Target, a DUF86 domain-containing protein from Phenylobacterium sp.: MTERDRSLLEDMRAFARDAVEFLGERDAADLLADKRTQYAVIRAVELVGEAASKVSADTRTSAPDLPWREAIGTRNILIHAYHELDLRLVVATVREHLPPLILRLNALLGDEPT

Starting minibinder: SEEEEKLEELVKDAKESIDEAEEELEEGTLSAMHIKWKIFFFKMLYQAIKALSDDKKSVEKILRKIQRIMRKLKKAMQ

Backbone model:
Amino acid sequence: MTERDRSLLEDMRAFARDAVEFLGERDAADLLADKRTQYAVIRAVELVGEAASKVSADTRTSAPDLPWREAIGTRNILIHAYHELDLRLVVATVREHLPPLILRLNALLGDEPT
Amino acid sequence: SEEEEKLEELVKDAKESIDEAEEELEEGTLSAMHIKWKIFFFKMLYQAIKALSDDKKSVEKILRKIQRIMRKLKKAMQ
């Protein structure tokens, strides 16, 4: 794994952590009413997919259990059609799917919490 | 047009994602966590493609394929 790929994986993790933190305990109705938080959450999710899209093919094939297509594809959907989405799907992405991604990225990066 | 290009990209993503998911289901290589995100991902694709299309008949086939793969993924979780 190159230093560039490691940096991209670290970015994915940081943006995923940001999305989780920015969302907090909010539900979709809370996000609908708070556009500043809504935009911050959506942008953080987009940045996860953007970083994922730049990771080399060699690194992605070495970690095939990580949902690369889903992360990259979610970014594409948000960029092209976020106004058309049910915000409950954005909340579910962040609440249900980003925490397991963070755990997998921790293992892949070999990091200990400091 | 810009909206037509966006729709074409999402339809292409959907086709590729369906092919990949079917292959992964055949091989039995998906974890439950991965399947759950795929289901949500396909649901988002469905909503986006449906909303961006001015002619729902032109996207009817891909929308049906998305629903079919979501049913296969849900069954695989059982």

All structures and outcomes here were predicted by a model, and none was tested experimentally.

## Mutant 1: p.Trp37Phe

Binder Trp37, on helix 2, lay against target Pro67, Glu70, Ala71, Thr93, His97, Leu98 and Leu101 and hydrogen-bonded to Thr74. The substitution was predicted to strengthen binding and became the running best. Phenylalanine kept only Pro67, Glu70 and His97, while binder Phe40 reached target Thr93. The smaller ring may have let the helix settle more comfortably.

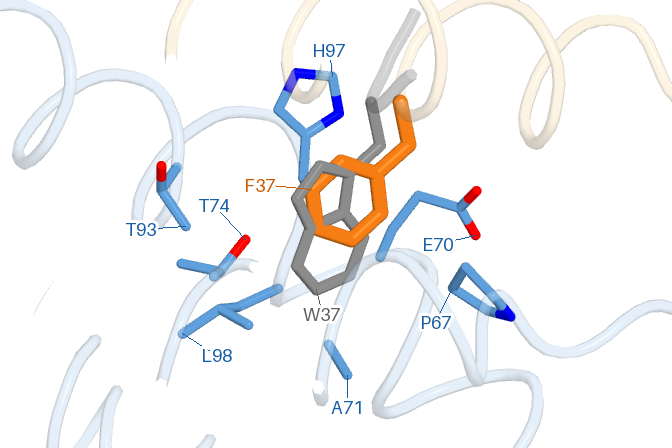
p.Trp37Phe near target Pro67, Glu70, Thr74 and His97, with the old side chain gray, the new orange and target residues blue. These views use one predicted model apiece and draw its polar contacts as dashes; only those that persist from model to model count as bonds in the text.

## Mutant 2: p.Leu10Val + p.Leu45Ile

Binder Leu10 (helix 1) and Leu45 (helix 2) both touched target Ile77, and Leu10 also met His80. Computed binding went down. Ile45 still reached Ile77, but Val10 retained only His80. Shorter reach or the lower helix propensity of β-branched residues could have been responsible.

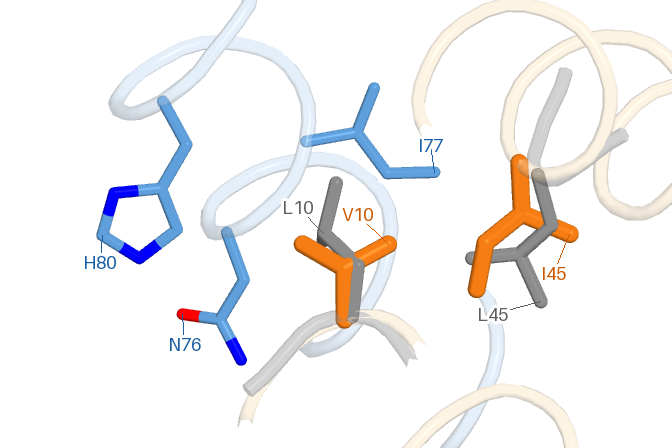
p.Leu10Val + p.Leu45Ile beside target Asn76, Ile77 and His80.

## Mutant 3: p.Met33Phe

Binder Met33, early in helix 2, rested on target Pro100. This mutant gave a predicted gain and was carried forward. Phe33 added Pro67, Leu101 and Arg104, and binder Ser31 formed a hydrogen bond to target Asp65. The broad ring probably covered this largely nonpolar patch better.

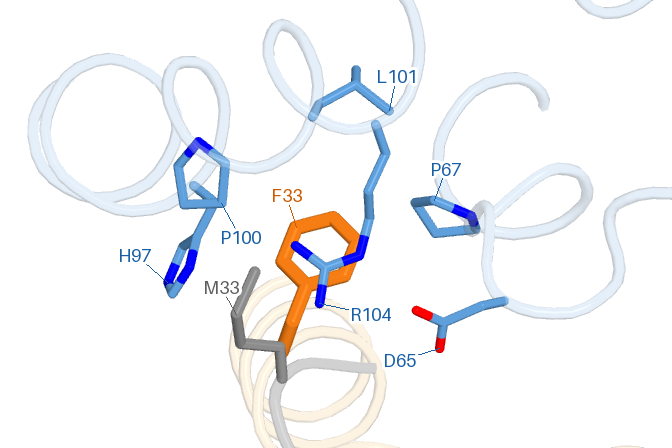
p.Met33Phe among target Pro67, Pro100, Leu101 and Arg104.

## Mutant 4: p.Phe33Gln + p.Phe41Asn

Binder Phe33 covered the target's Pro100 patch, while Phe41, midway along helix 2, lay over target Glu70, Gly73, Thr74 and Ile77. The pair was predicted to diminish binding. Gln33 kept Pro100 and hydrogen-bonded to the Glu96 backbone; Asn41 bonded to Thr74 and the Glu70 backbone. These bonds apparently did not repay the lost aromatic packing, though neither substitution was tried alone.

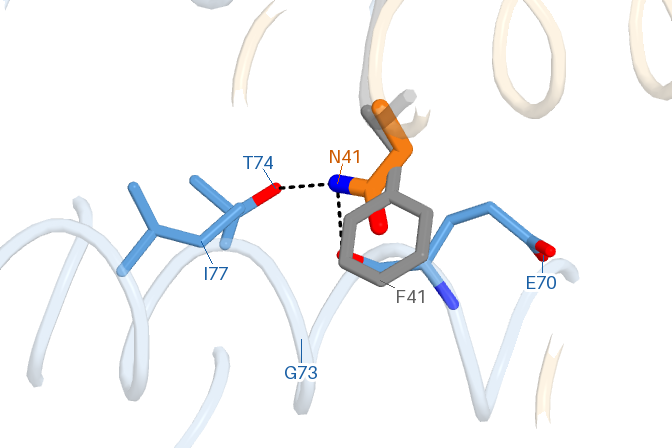
p.Phe41Asn facing target Glu70, Gly73, Thr74 and Ile77.

## Mutant 5: p.Ser17Trp

Binder Ser17, on helix 1, only grazed target Arg69. The result was a large predicted loss. Tryptophan met target Gly73, but binder Glu9 and Leu10 lost target His80, and Leu10 also left Ile77. The bulky indole likely pushed helix 1 away.

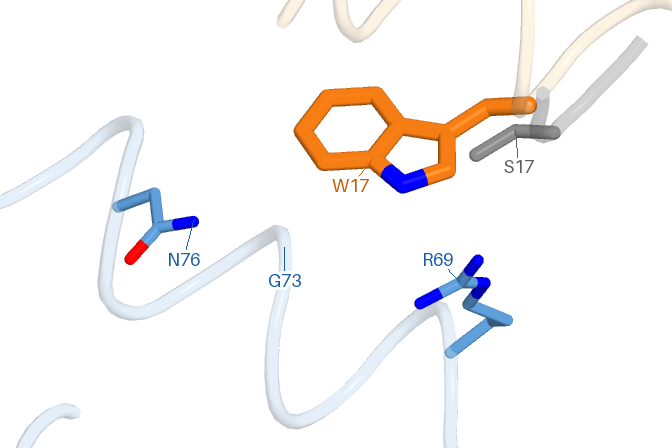
p.Ser17Trp near target Arg69, Gly73 and Asn76.

## Mutant 6: p.Ser31His + p.Phe37Glu

Binder loop residue Ser31 hydrogen-bonded to target Asp65, and Phe37 touched target Pro67, Glu70 and His97. Together, the substitutions were predicted to weaken binding. His31 found no stable partner. Glu37 hydrogen-bonded to His97, but binder Phe33 slipped off target Pro67 and Leu101. The lost loop bond, a carboxylate near target Glu70, or both may have been costly.

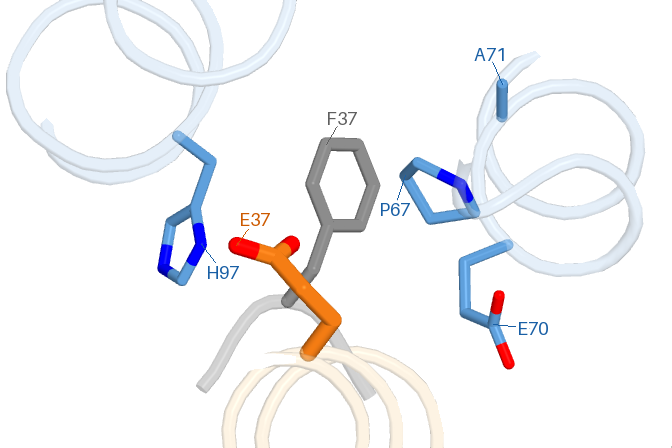
p.Phe37Glu beside target Pro67, Glu70, Ala71 and His97.

## Mutant 7: p.Ala48Met

Binder Ala48, on helix 2, had only glancing contact with target Ile77, Ala81 and Leu85. Computed binding fell. Methionine pressed against Ala81, Glu84 and Leu85, yet binder Leu10 lost target His80, and binder Asp13 lost its hydrogen bond to target Asn76. The extra bulk seemed to disturb helix 1 rather than simply fill space.

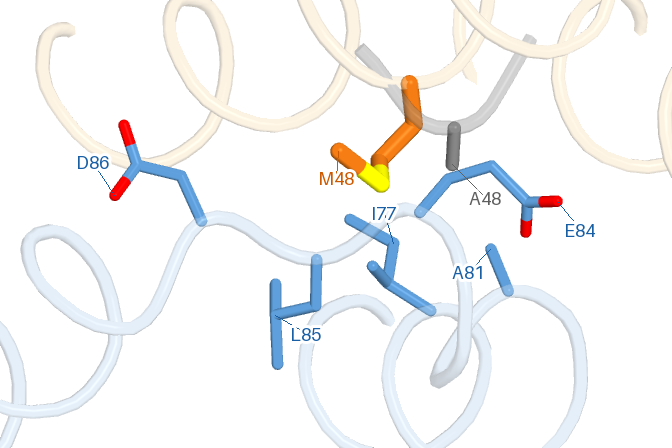
p.Ala48Met near target Ile77, Ala81, Glu84 and Leu85.

## Mutant 8: p.Lys6Ser + p.Glu16Tyr

On binder helix 1, Lys6 leaned on target His80 and Glu16 formed a salt bridge with target Arg69. Predicted binding was about the same, and the running best stood. Ser6 hydrogen-bonded to His80, while Tyr16 hardly reached Arg69. Either the bridge mattered little or the new bond offset its loss.

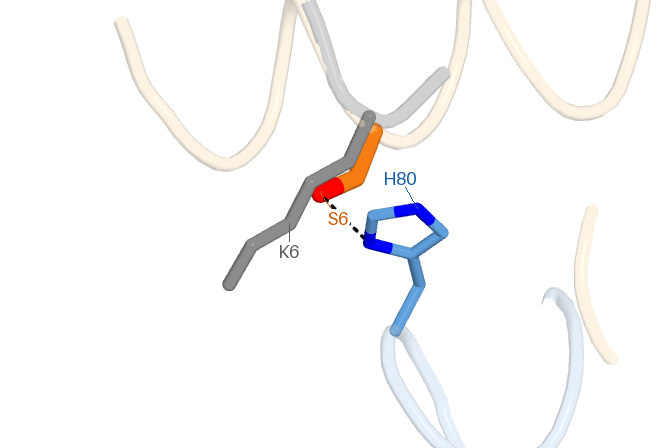
p.Lys6Ser next to target His80.

## Mutant 9: p.Lys36Arg

Binder Lys36, on helix 2, just brushed target His97. Computed binding held steady, so lysine stayed. Arginine made firmer contact with His97, but this probably peripheral interaction added little.

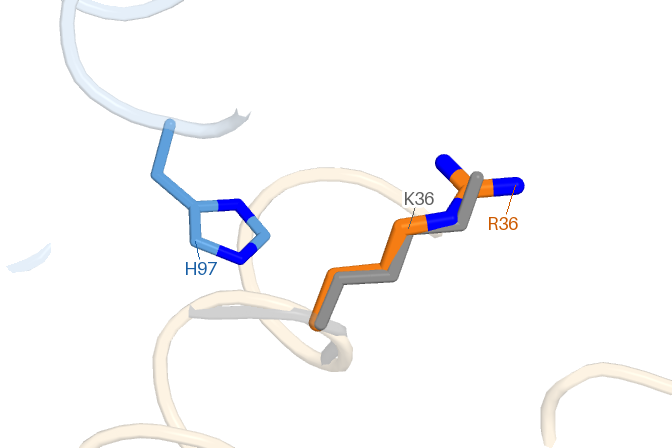
p.Lys36Arg next to target His97.

## Mutant 10: p.Glu20Thr

Binder Glu20, on helix 1, formed a salt bridge with target Arg69 but also sat near the like-charged target Glu70. With no appreciable predicted change, the mutant was not kept. Threonine touched and hydrogen-bonded to Arg69. Losing the attraction and the repulsion together may have balanced out.

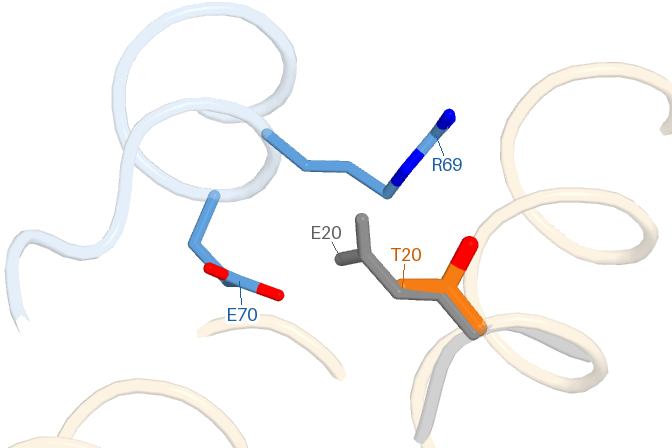
p.Glu20Thr beside target Arg69 and Glu70.

## Mutant 11: p.Glu9Asp

Binder Glu9, on helix 1, hydrogen-bonded to target His80. The substitution was predicted to be roughly neutral and was set aside. The shorter aspartate scarcely reached His80, suggesting that the bond contributed little.

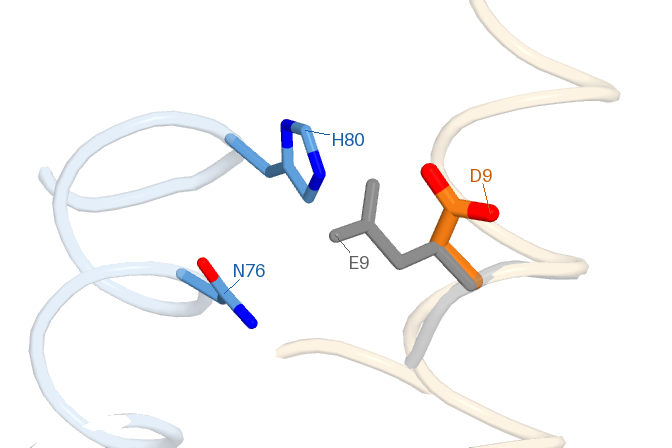
p.Glu9Asp near target Asn76 and His80.

## Mutant 12: p.His34Leu + p.Phe40His

On binder helix 2, His34 touched target Pro67 and hydrogen-bonded to Glu70 and the Asp65 backbone; Phe40 lay on target Leu89, Ala92 and His97. The pair was predicted to boost binding and became the running best.

Leu34 gave up the hydrogen bonds and nestled against Asp65 and Pro67. His40 kept the old ring's partners and added hydrogen bonds to the Thr93 side chain and the Leu89 and Thr93 backbone. Binder Gln47 moved against target Leu85 and Asp86, although binder Met44 lost target Ile77 and Leu85. A ring that both packs and hydrogen-bonds plausibly suited this spot, but its contribution could not be separated from Leu34's.

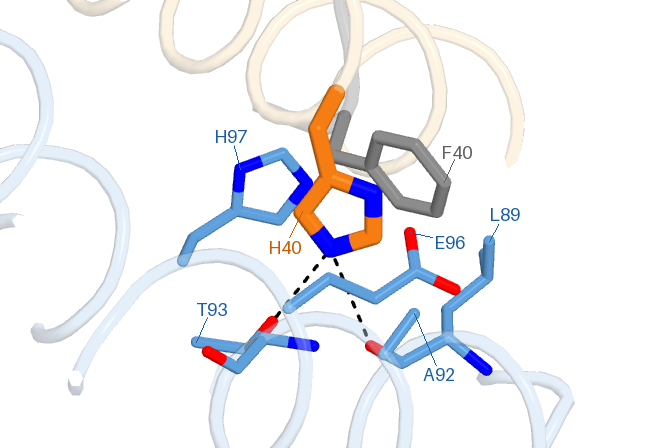
p.Phe40His among target Leu89, Ala92, Thr93 and His97.

## Mutant 13: p.Gln47Arg

Binder Gln47, on helix 2, touched target Leu85, Asp86 and Leu89 and hydrogen-bonded to the Asp86 backbone. Computed binding barely moved, and glutamine was retained. Arginine formed a salt bridge with Asp86 but lost the backbone bond and approached the positive target Arg88, perhaps an even trade.

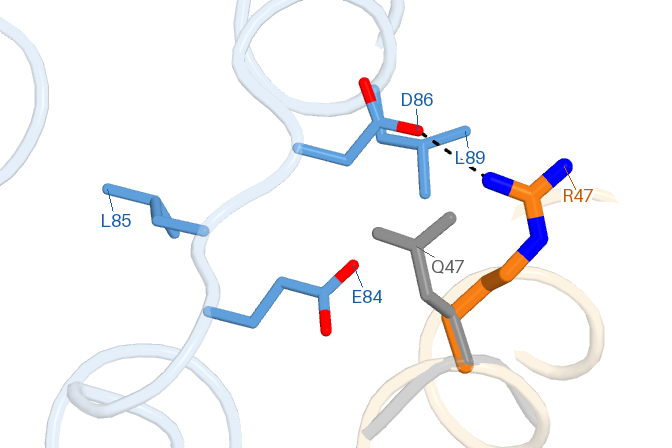
p.Gln47Arg near target Leu85, Asp86 and Leu89.

## Mutant 14: p.Ala51Arg

Binder Ala51, late in helix 2, touched target Glu84. There was no clear predicted gain or loss, so alanine remained. Arginine hydrogen-bonded to the Glu84 backbone without forming a salt bridge, which may only have repaid the cost of ordering a long side chain.

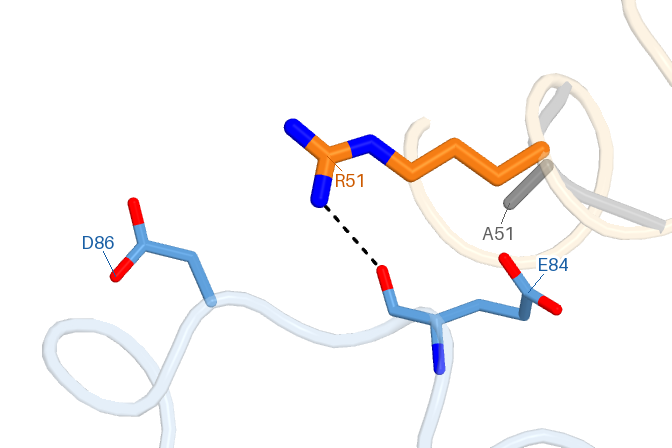
p.Ala51Arg beside target Glu84 and Asp86.

## Mutant 15: p.Lys6His

Binder Lys6 still rested on target His80. Predicted binding was essentially unchanged, and the mutant was dropped. Histidine made the same contact, as serine had, suggesting a tolerant position.

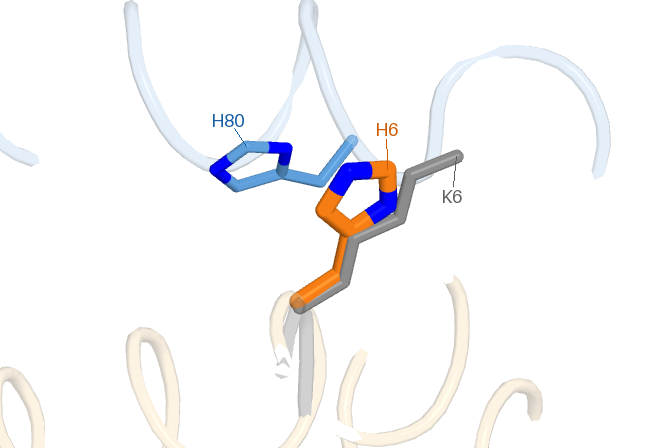
p.Lys6His next to target His80.

## Mutant 16: p.Glu16Gln + p.Glu20Asp

Binder Glu16 and Glu20 both formed salt bridges with target Arg69. Computed binding stayed level, leaving the running best in place. Gln16 hydrogen-bonded to Arg69, and Asp20 kept a salt bridge without the close approach to target Glu70. Arg69 seemed to accept varied polar partners.

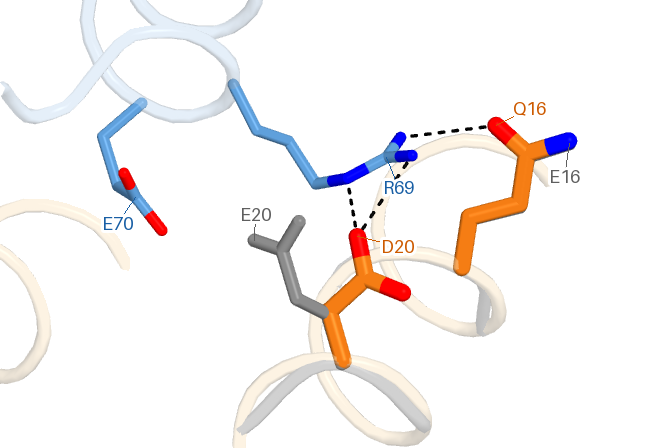
p.Glu16Gln + p.Glu20Asp around target Arg69 and Glu70.

## Mutant 17: p.Leu45Tyr

Binder Leu45 sat against target Ile77. This substitution brought a predicted loss. Tyrosine still touched Ile77, but binder Phe41 no longer did, and binder Leu34 left target Asp65. The larger ring probably crowded the packing around Ile77.

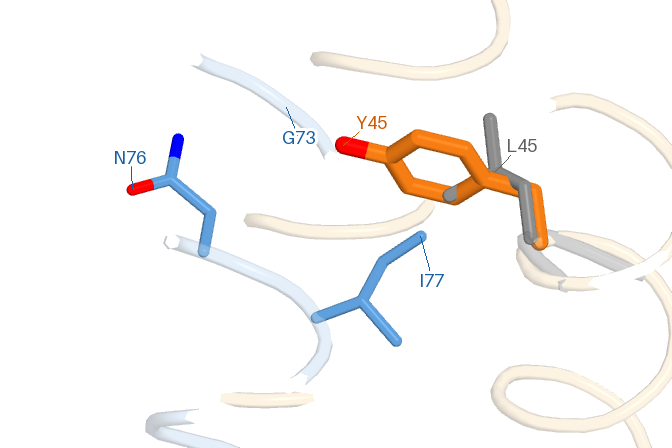
p.Leu45Tyr near target Gly73, Asn76 and Ile77.

## Mutant 18: p.Ser31Glu + p.Phe37Arg

Binder Ser31 hydrogen-bonded to target Asp65, and Phe37 lay against target Pro67, Glu70 and His97. The pair left computed binding about where it was and was not adopted. Glu31 formed a salt bridge with target Arg104 but sat near the negative Asp65. Arg37 kept the ring's partners and hydrogen-bonded to target Thr74, while binder Phe33 lost target Leu101. Arginine may suit the neighborhood of Glu70 better than glutamate did, though both came with changes at binder position 31.

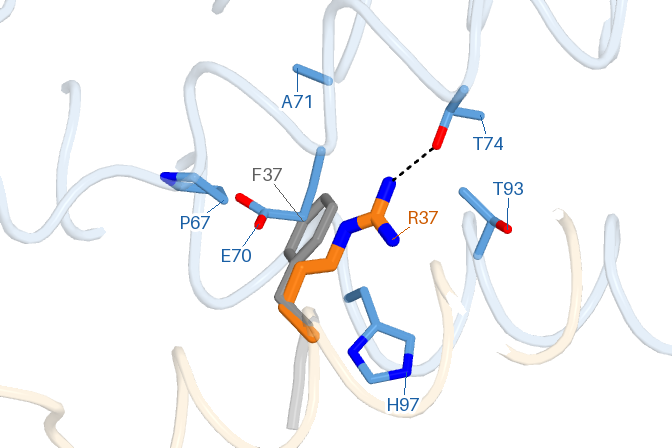
p.Phe37Arg among target Pro67, Glu70, Thr74 and His97.

## Overall best

Mutant 12 was the overall best, carrying p.Met33Phe + p.His34Leu + p.Trp37Phe + p.Phe40His. It showed a large predicted gain over the start, and its interface was modelled with confidence.

Final sequence: SEEEEKLEELVKDAKESIDEAEEELEEGTLSAFLIKFKIHFFKMLYQAIKALSDDKKSVEKILRKIQRIMRKLKKAMQ

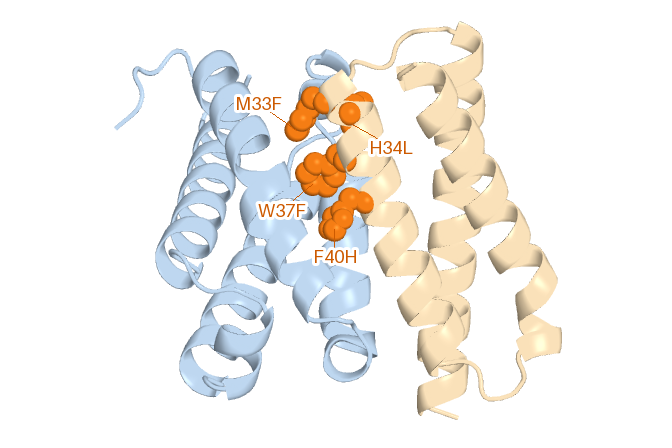
The final complex, with the target pale blue, the binder pale orange and side chains that differ from the start as orange spheres.

## What this target wants from a binder

The predictions favored close packing along binder helix 2: phenylalanine at 33 over target Pro67, Pro100, Leu101 and Arg104, and phenylalanine rather than tryptophan at 37. They also favored Leu34 near target Pro67 together with His40 hydrogen-bonding around target Leu89 and Thr93. Around target Ile77, they supported keeping binder Leu10, Phe41 and Leu45, although only position 45 was changed alone.

Binder positions 17 and 48 appeared to need small side chains. Bulk there or tyrosine at 45 lowered computed binding, as did paired substitutions placing amides at 33 and 41, or histidine at 31 with glutamate at 37. The substitutions tried at binder positions 6, 9, 16, 20, 36, 47 and 51 made little predicted difference, even when they added a hydrogen bond or salt bridge. Overall, the predictions favored side chains that fitted without displacing their neighbors over those that merely made more contacts.